Side-chain variants of a minibinder against a gene transfer agent family protein

The target was a gene transfer agent family protein, or possibly one domain of it: MSASLRAEIVLEWGDGEYAFALRGKEIEELEHICGKVGIGAIYQRVMLGVWFWGDIYNTVRLGLIGGGMGAVEAKRLTDMYIGREKPAVLVTGPNNPETVAKAILNAAFHGVGDIDTGEPKAGENPATE

The starting design was a 74-residue minibinder: SNYTIEQLIAMLEARQRKAKEALKASGKLSENMIEIAALRVQEKLLRYAPNEEDKAKLREAANRIFAKIVKEMQ

A model of the two together, with the target as the first chain:
Amino acid sequence: MSASLRAEIVLEWGDGEYAFALRGKEIEELEHICGKVGIGAIYQRVMLGVWFWGDIYNTVRLGLIGGGMGAVEAKRLTDMYIGREKPAVLVTGPNNPETVAKAILNAAFHGVGDIDTGEPKAGENPATE
Amino acid sequence: SNYTIEQLIAMLEARQRKAKEALKASGKLSENMIEIAALRVQEKLLRYAPNEEDKAKLREAANRIFAKIVKEMQ
Repeated sequence: MSASLRAEIVLEWGDGEYAFALRGKEIEELEHICGKVGIGAIYQRVMLGVWFWGDIYNTVRLGLIGGGMGAVEAKRLTDMYIGREKPAVLVTGPNNPETVAKAILNAAFHGVGDIDTGEPKAGENPATE
Repeated sequence: SNYTIEQLIAMLEARQRKAKEALKASGKLSENMIEIAALRVQEKLLRYAPNEEDKAKLREAANRIFAKIVKEMQ
């Protein structure tokens, strides 16, 4: 069994550590908000780097809701860190909004088992005591 | 935490490269998958950084290592 069917990831993002997942409800809403196109088209344009701002914003916002956050708090957090009313840097480094959206969509499409993120072990770093 | 920032950065690179090799072996290697792997490896290690300054250094290093790996692939 090589692939995991788990569709939830946990990331330190914004001001804390949060779970992200897209359930069917979040996917349907994402399709509606993002121009009434199928989730496959949204996935493809995000992965190709030709997304609309709303694809990034709403993937992260709805990801938080699917991960268990209430809708009001999810909006507040994404407004703060992705910014509807003020400038935000969208593409720089591994935890920027674009990369976070890619990770959320990848988890929904392919699961989370393809990348080993196990706990550090004694001896993994030669300088460790 | 028992890890210095230098140790955490070394672990970051080792893990990103291990993820790259695993993705290559399974036929899933792409810049997007390396980028996603970098984020997930970073997330696991951030909790071992003792303060916000070290977390910022770890994030910066993760980005630098990701860029280096992608450049090597091209």

The site comprised a target strand around Leu11 and Glu12, a helix carrying Thr99, Lys102, Ala103 and Asn106, and a long acidic loop from Val112 to Asn125. The second of the binder's three helices touched all of these, while the first met the loop and the third reached target Glu12 and Pro94. All structures and binding effects here are computed estimates that only experiments could confirm.

The first step was A22Q, at a first-helix alanine with no steady target contact. The predicted effect was neutral, so the starting design remained the running best. The glutamine only grazed target Asp116, probably too lightly to matter.

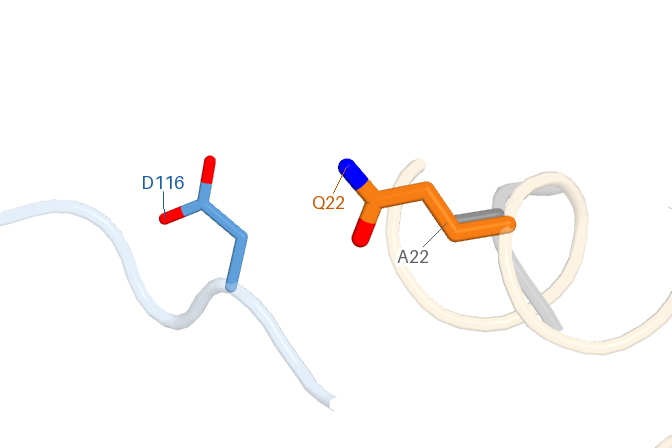
A22Q is shown near target Asp116, with the old side chain gray, the new one orange and target residues blue. These views use one predicted model apiece and draw its polar contacts as dashes; the text follows the consensus of the predictions, so the two can differ.

A22Q+S26K paired that mutation with one at binder Ser26, another first-helix residue without a steady partner. The modelled interface improved, and both mutations were carried forward. Lys26 formed a salt bridge with target Asp114 and a hydrogen bond to its backbone. Since A22Q alone had been neutral, the gain likely came from placing a positive charge beside the acidic loop.

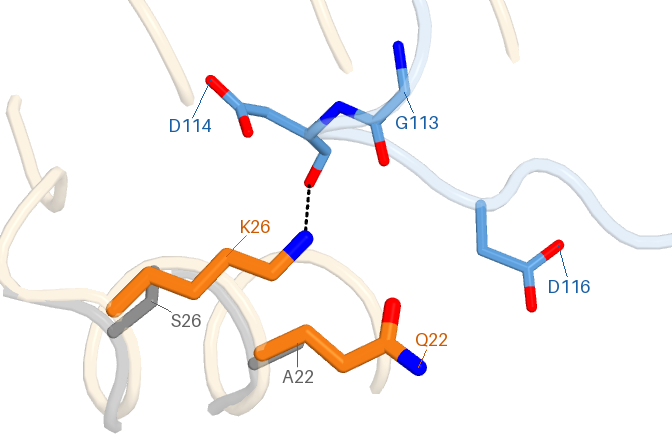
A22Q+S26K is shown with target Gly113, Asp114 and Asp116.

E35Q+L39W+K44Q changed three second-helix residues. Glu35 had hydrogen-bonded to target Thr99 and paired with Lys102, Leu39 had rested against target Leu11, Asn95, Thr99 and Val100, and Lys44 had touched target Thr117 and paired with Glu119. The calculation strongly disfavored the variant and could not place it reliably. Removing two salt bridges or inserting a bulky ring could each have been responsible.

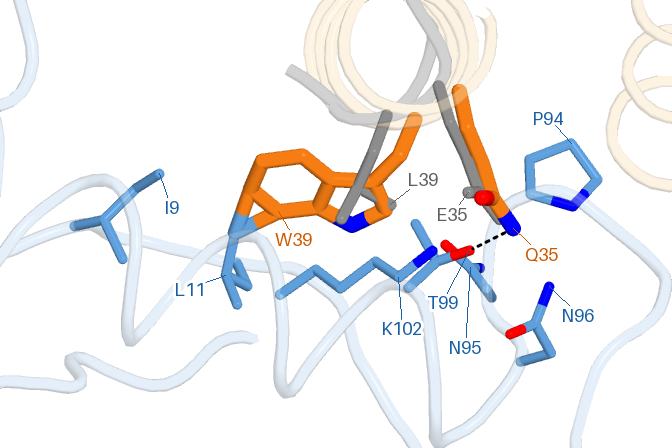
E35Q and L39W are shown with target Leu11, Asn95, Thr99 and Lys102.

N32F replaced an asparagine near the start of the second helix that hydrogen-bonded to target Lys102 and the backbone of Met47. It was predicted to impair binding severely, and no dependable complex emerged. Phenylalanine can make neither bond, and its ring may also have been too large.

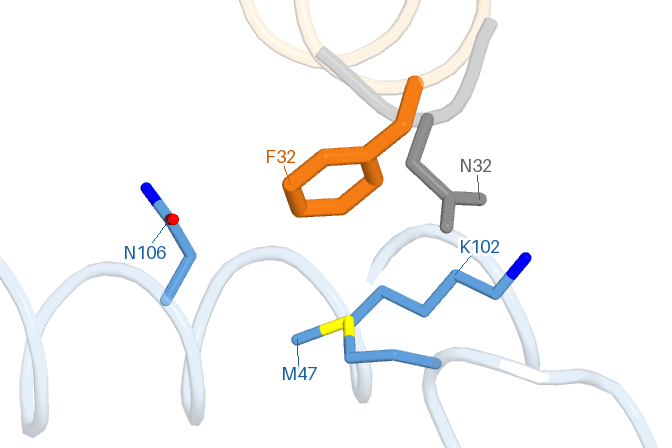
N32F is shown with target Met47, Lys102 and Asn106.

The next step was A10V+I36T. Ala10, in the binder's first helix, had touched target Pro126, while Ile36, in its second, had nestled among target Lys102, Ala103, Asn106 and Ile115. The modelled interface deteriorated. Val10 kept the proline contact, and Thr36 touched Ala103 and hydrogen-bonded to Asn106 but no longer reached Lys102 or Ile115. The new bond may have been a poor exchange for nonpolar packing, although neither mutation was tested alone.

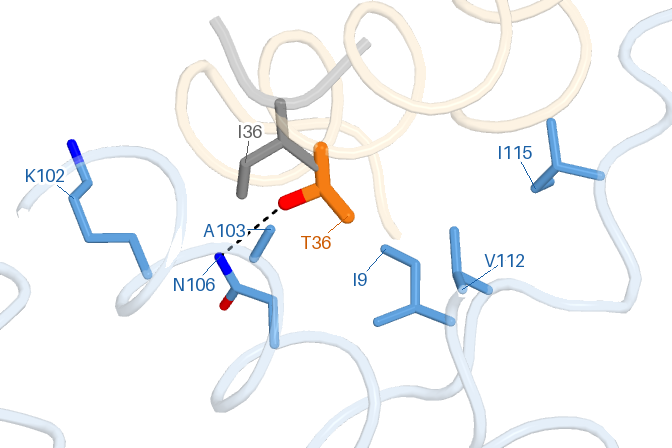
I36T is shown with target Lys102, Ala103, Asn106 and Ile115.

E35D+I36M shortened the binder glutamate that reached target Thr99 and Lys102, and replaced the isoleucine beside target Ala103 and Ile115. The predicted effect was strongly negative, leaving the binder's position uncertain. Charge and nonpolar character were both conserved, which suggested that reach or shape mattered at one or both positions.

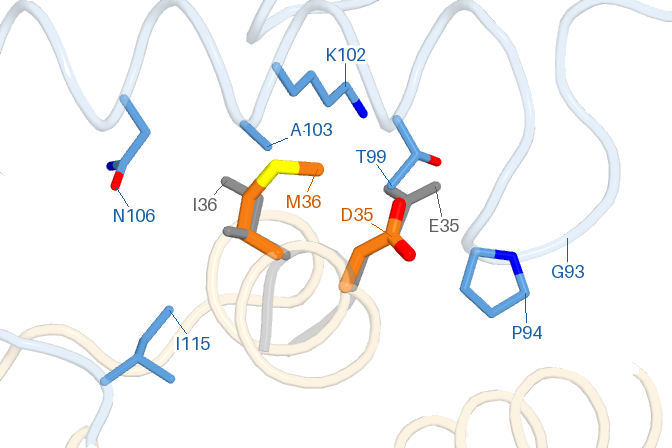
E35D+I36M is overlaid on the running best's pose, near target Thr99, Lys102, Ala103 and Ile115.

E35N changed only the glutamate, with its hydrogen bond to target Thr99 and salt bridge to Lys102. The calculation disfavored it. Asn35 still touched Thr99 but made neither interaction, probably because it was shorter and uncharged. Removing a negative charge near target Glu98 evidently did not compensate.

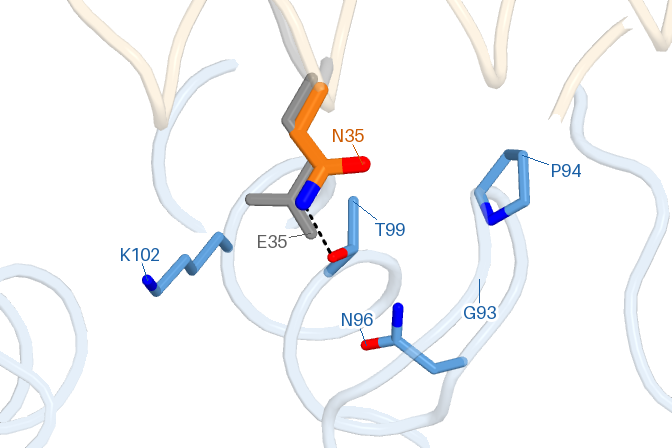
E35N is shown with target Asn96, Thr99 and Lys102.

I36K put a lysine where the binder's isoleucine had met target Lys102, Ala103, Asn106 and Ile115. The modelled interface deteriorated sharply, with no trustworthy arrangement to inspect. Partly burying a positive charge, particularly beside a target lysine, was likely costly.

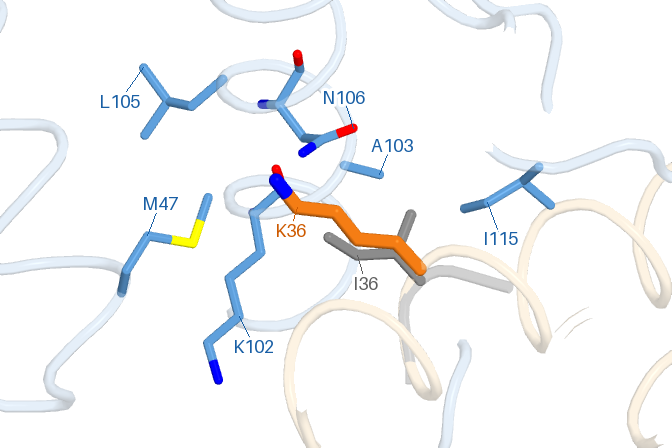
I36K is overlaid on the running best's pose, near target Lys102, Ala103, Asn106 and Ile115.

Q7L+N32I replaced a first-helix glutamine that brushed target Pro126 and the asparagine bonded to target Met47 and Lys102. The pair was predicted to impair binding greatly, and the binder could not be positioned with confidence. As with N32F, losing the asparagine's hydrogen bonds was a plausible cause, though Q7L may have contributed.

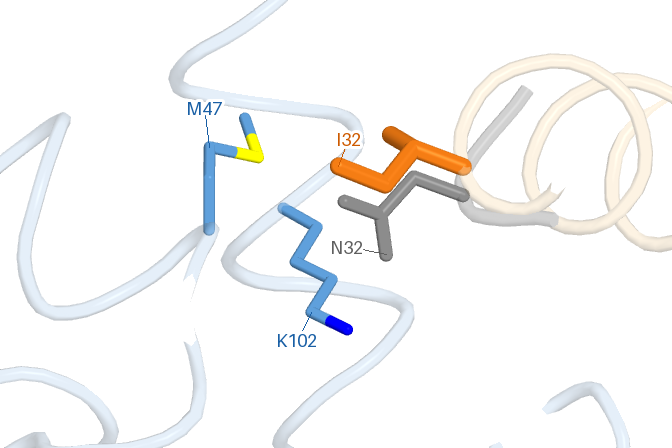
N32I is shown with target Met47 and Lys102.

Q7F altered just the glutamine that lightly touched target Pro126. Its predicted effect was negative. Phe7 lay against target Glu124, while binder Met11 lost its packing with target Pro126 and binder Arg15 its packing with target Gly118. The ring may have gained its contact at its neighbors' expense.

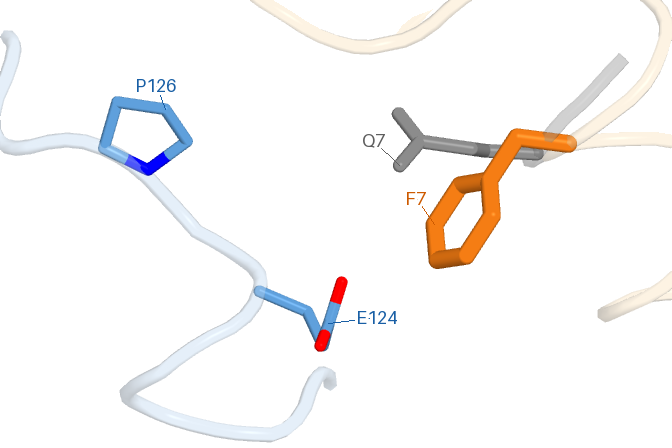
Q7F is shown with target Glu124 and Pro126.

N32Y exchanged the asparagine bonded to target Met47 and Lys102 for tyrosine. This was heavily disfavored by the calculation, which gave no reliable complex. Tyrosine can form hydrogen bonds, but its hydroxyl sits at the far end of a large ring and probably could not stand in for a compact amide.

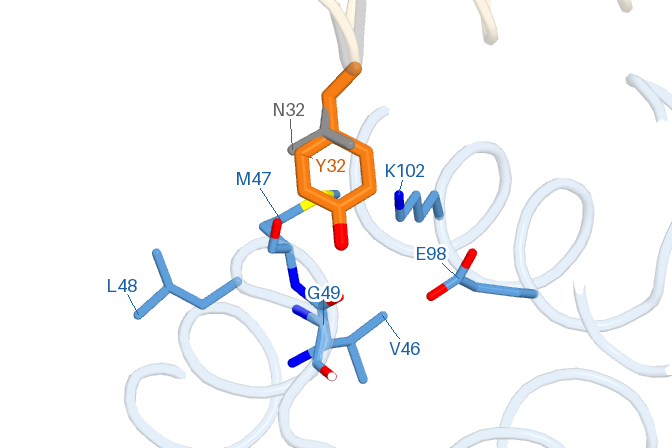
N32Y is overlaid on the running best's pose, near target Met47, Glu98 and Lys102.

L39Y replaced the second-helix leucine lying against target Leu11, Asn95, Thr99 and Val100. The mutation was predicted to impair binding. Tyr39 kept all of these but Asn95 and hydrogen-bonded to the backbone of target Glu12, while binder Arg40 shifted its packing from target Val112 to Ile9. The ring may have crowded the site, but the contacts alone did not settle the cause.

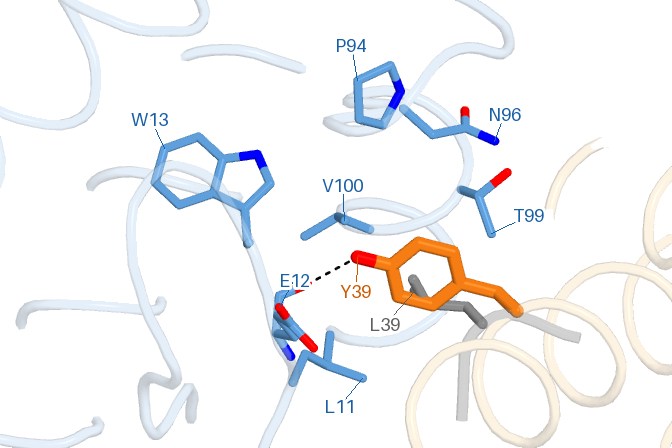
L39Y is shown with target Leu11, Glu12, Thr99 and Val100.

L39M+R40G changed the same leucine beside target Leu11 together with binder Arg40, which had leaned on target Val112 and Ile115 and bonded to the Val112 backbone. The predicted effect was large and negative, and the binder's placement was unresolved. Glycine has no side chain to make those contacts and tends to destabilize helices, a likely explanation, although the methionine's share was unknown.

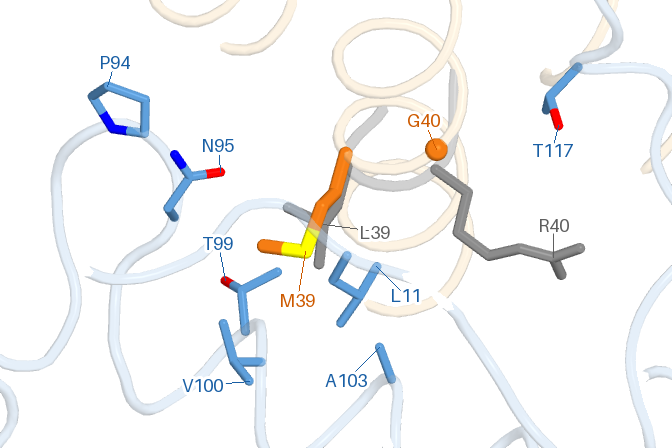
L39M+R40G is shown with target Leu11, Thr99, Val100 and Thr117.

E43A trimmed a second-helix glutamate that touched target Val10 and Leu11, bonded to the backbone of Glu12, and lay near the negative charges of Glu12 and Glu17. The calculation favored it, and it joined the running best. Ala43 touched only Leu11, and binder Lys55 lost its salt bridge to target Glu12. Relief from charge repulsion probably outweighed the lost contacts.

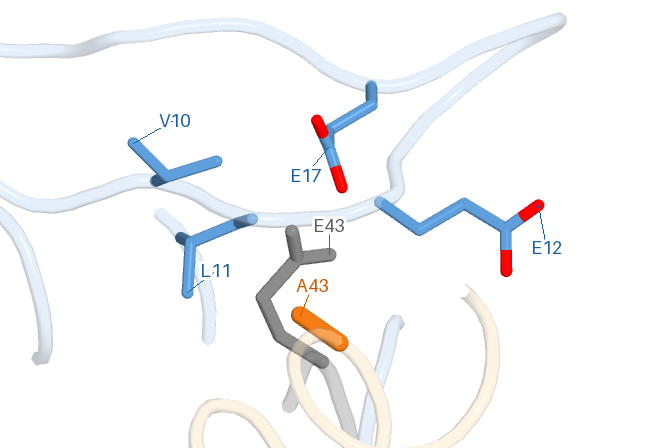
E43A is shown with target Val10, Leu11, Glu12 and Glu17.

M11Y replaced a first-helix methionine lying among target Pro120, Glu124 and Pro126. With this mutation the modelled interface deteriorated. Tyr11 retained only Pro126, and binder Arg15 lost its salt bridge to target Glu124. A flexible methionine probably followed the loop's contours better than a rigid ring.

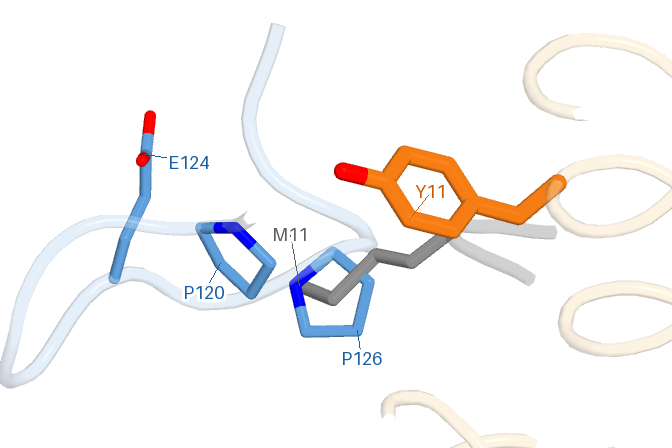
M11Y is shown with target Pro120, Glu124 and Pro126.

L39V+K44T+N63R spanned the second and third helices. Leu39 had sat among target Leu11, Asn95, Thr99 and Val100, Lys44 had touched target Thr117 and paired with Glu119, and Asn63 had met target Pro94. The combination was predicted to improve binding and became the running best. Val39 kept Leu11 and Thr99, Thr44 hydrogen-bonded to Thr117 and touched Glu119, and Arg63 had no lasting partner. Binder Gln7 also gained a hydrogen bond to target Asn125. Smaller side chains may have let the second helix settle more comfortably, but no single mutation could be credited.

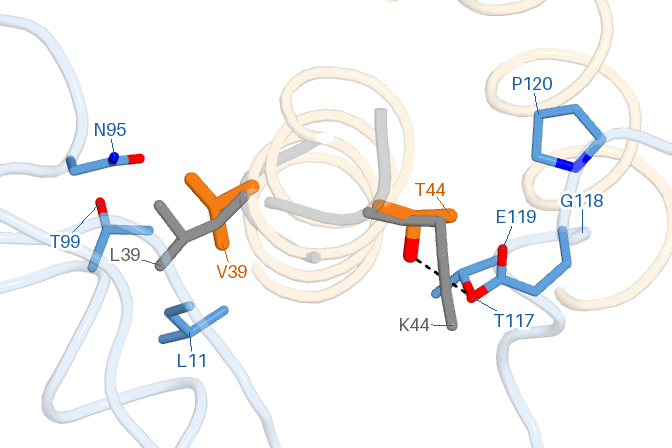
L39V and K44T are shown with target Leu11, Thr99, Thr117 and Glu119.

Y3F+V39Y+R40I came next. Tyr3, in the binder's opening loop, had touched target Pro120 and Glu124 and bonded to the Lys121 backbone, while Val39 had met target Leu11 and Thr99. Binder Arg40 had stretched along target Ile9, Leu11, Val112, Ile115 and Thr117, bonding to the backbones of Val112 and Ile115. The modelled interface deteriorated greatly. Phe3 touched Pro120 and Lys121, Tyr39 touched Thr99 and target Val100, and Ile40 reached only Val112 and Ile115. The missing backbone hydrogen bonds and lost contact with the target strand could both have contributed.

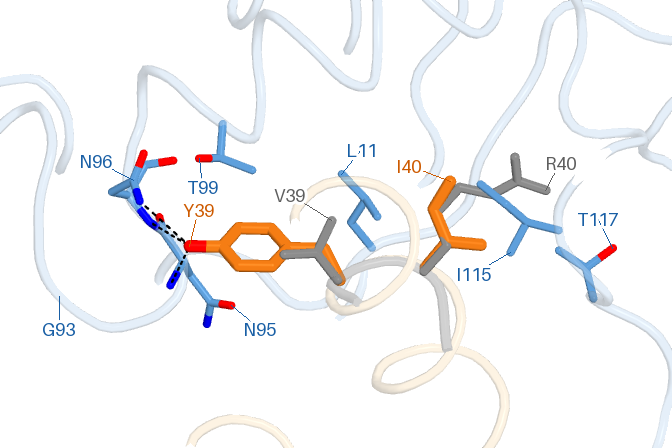
V39Y and R40I are shown with target Leu11, Thr99, Ile115 and Thr117.

Y3V+K26R replaced the tyrosine beside target Pro120, Lys121 and Glu124 and the lysine paired with target Asp114. The predicted effect was negative. Val3 touched only target Ala127, and Arg26 traded the salt bridge for hydrogen bonds to the backbones of target Gly113 and Asp114. Either mutation may have loosened the fit along the loop.

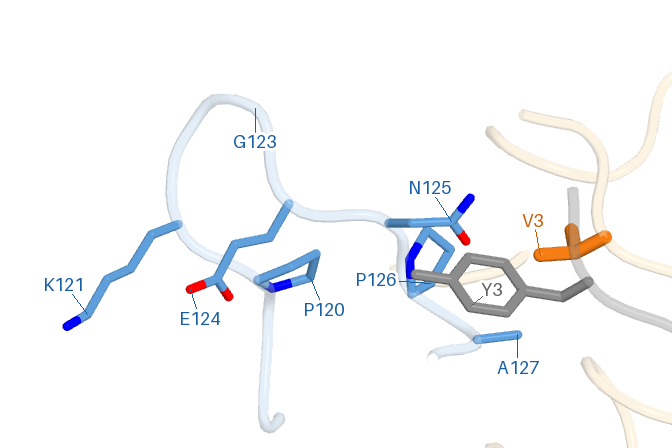
Y3V is shown with target Pro120, Lys121, Glu124 and Ala127.

R40F changed only the arginine that lay across the target's strand and loop and bonded to the backbones of Val112 and Ile115. The calculation strongly disfavored this step. Phe40 still touched target Ile9, Leu11 and Ile115 but made no hydrogen bonds. The position therefore seemed to need arginine's polar tip as well as the packing of its long stem.

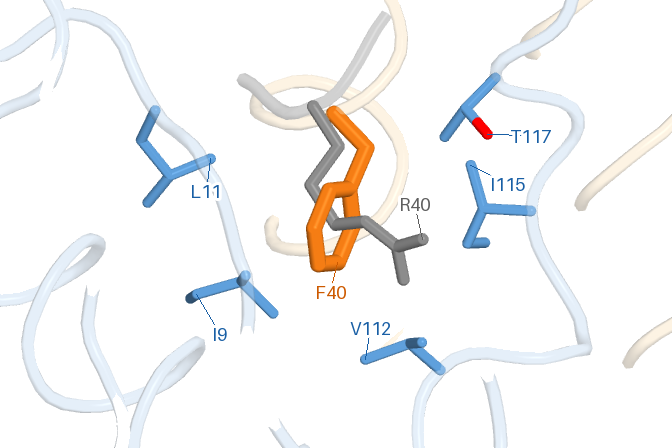
R40F is shown with target Ile9, Leu11, Val112, Ile115 and Thr117.

The best design overall carried A22Q+S26K+L39V+E43A+K44T+N63R and was strongly favored over the start by the calculation, with a confidently modelled interface: SNYTIEQLIAMLEARQRKAKEQLKAKGKLSENMIEIAAVRVQATLLRYAPNEEDKAKLREAARRIFAKIVKEMQ

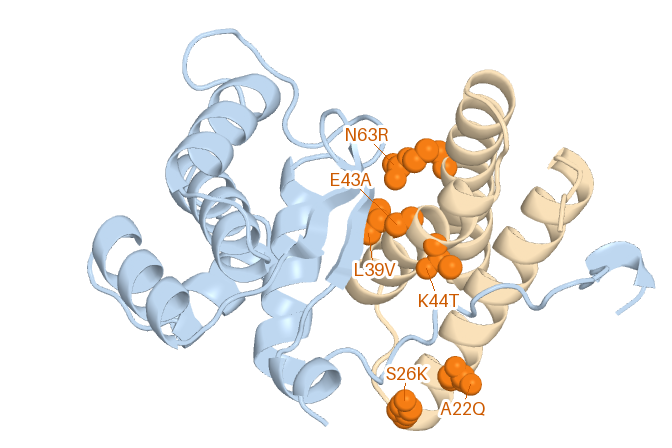
The whole final complex is shown with the target pale blue, the binder pale orange and the side chains that differ from the start as orange spheres.

Against this target, the predictions favored an interface carried by the binder's second helix: a compact hydrogen-bonding asparagine at 32, a glutamate long enough to reach target Thr99 at 35, a branched nonpolar isoleucine at 36, and an arginine at 40 to hold the target loop's backbone. They preferred a small, neutral alanine at 43, beside the acidic strand. Valine at 39 and threonine at 44 were favored as part of a combination. Along the target's long loop, they favored a lysine at binder position 26 facing target Asp114, with binder Tyr3, Gln7 and Met11 retained.

The predictions argued against aromatic rings at binder positions 7, 11, 32, 39 and 40, a positive charge at 36, and a negative charge at 43. Overall, they favored side chains that fitted the available space, preserved the hydrogen bonds from positions 32, 35 and 40, and suited the target's nearby charges.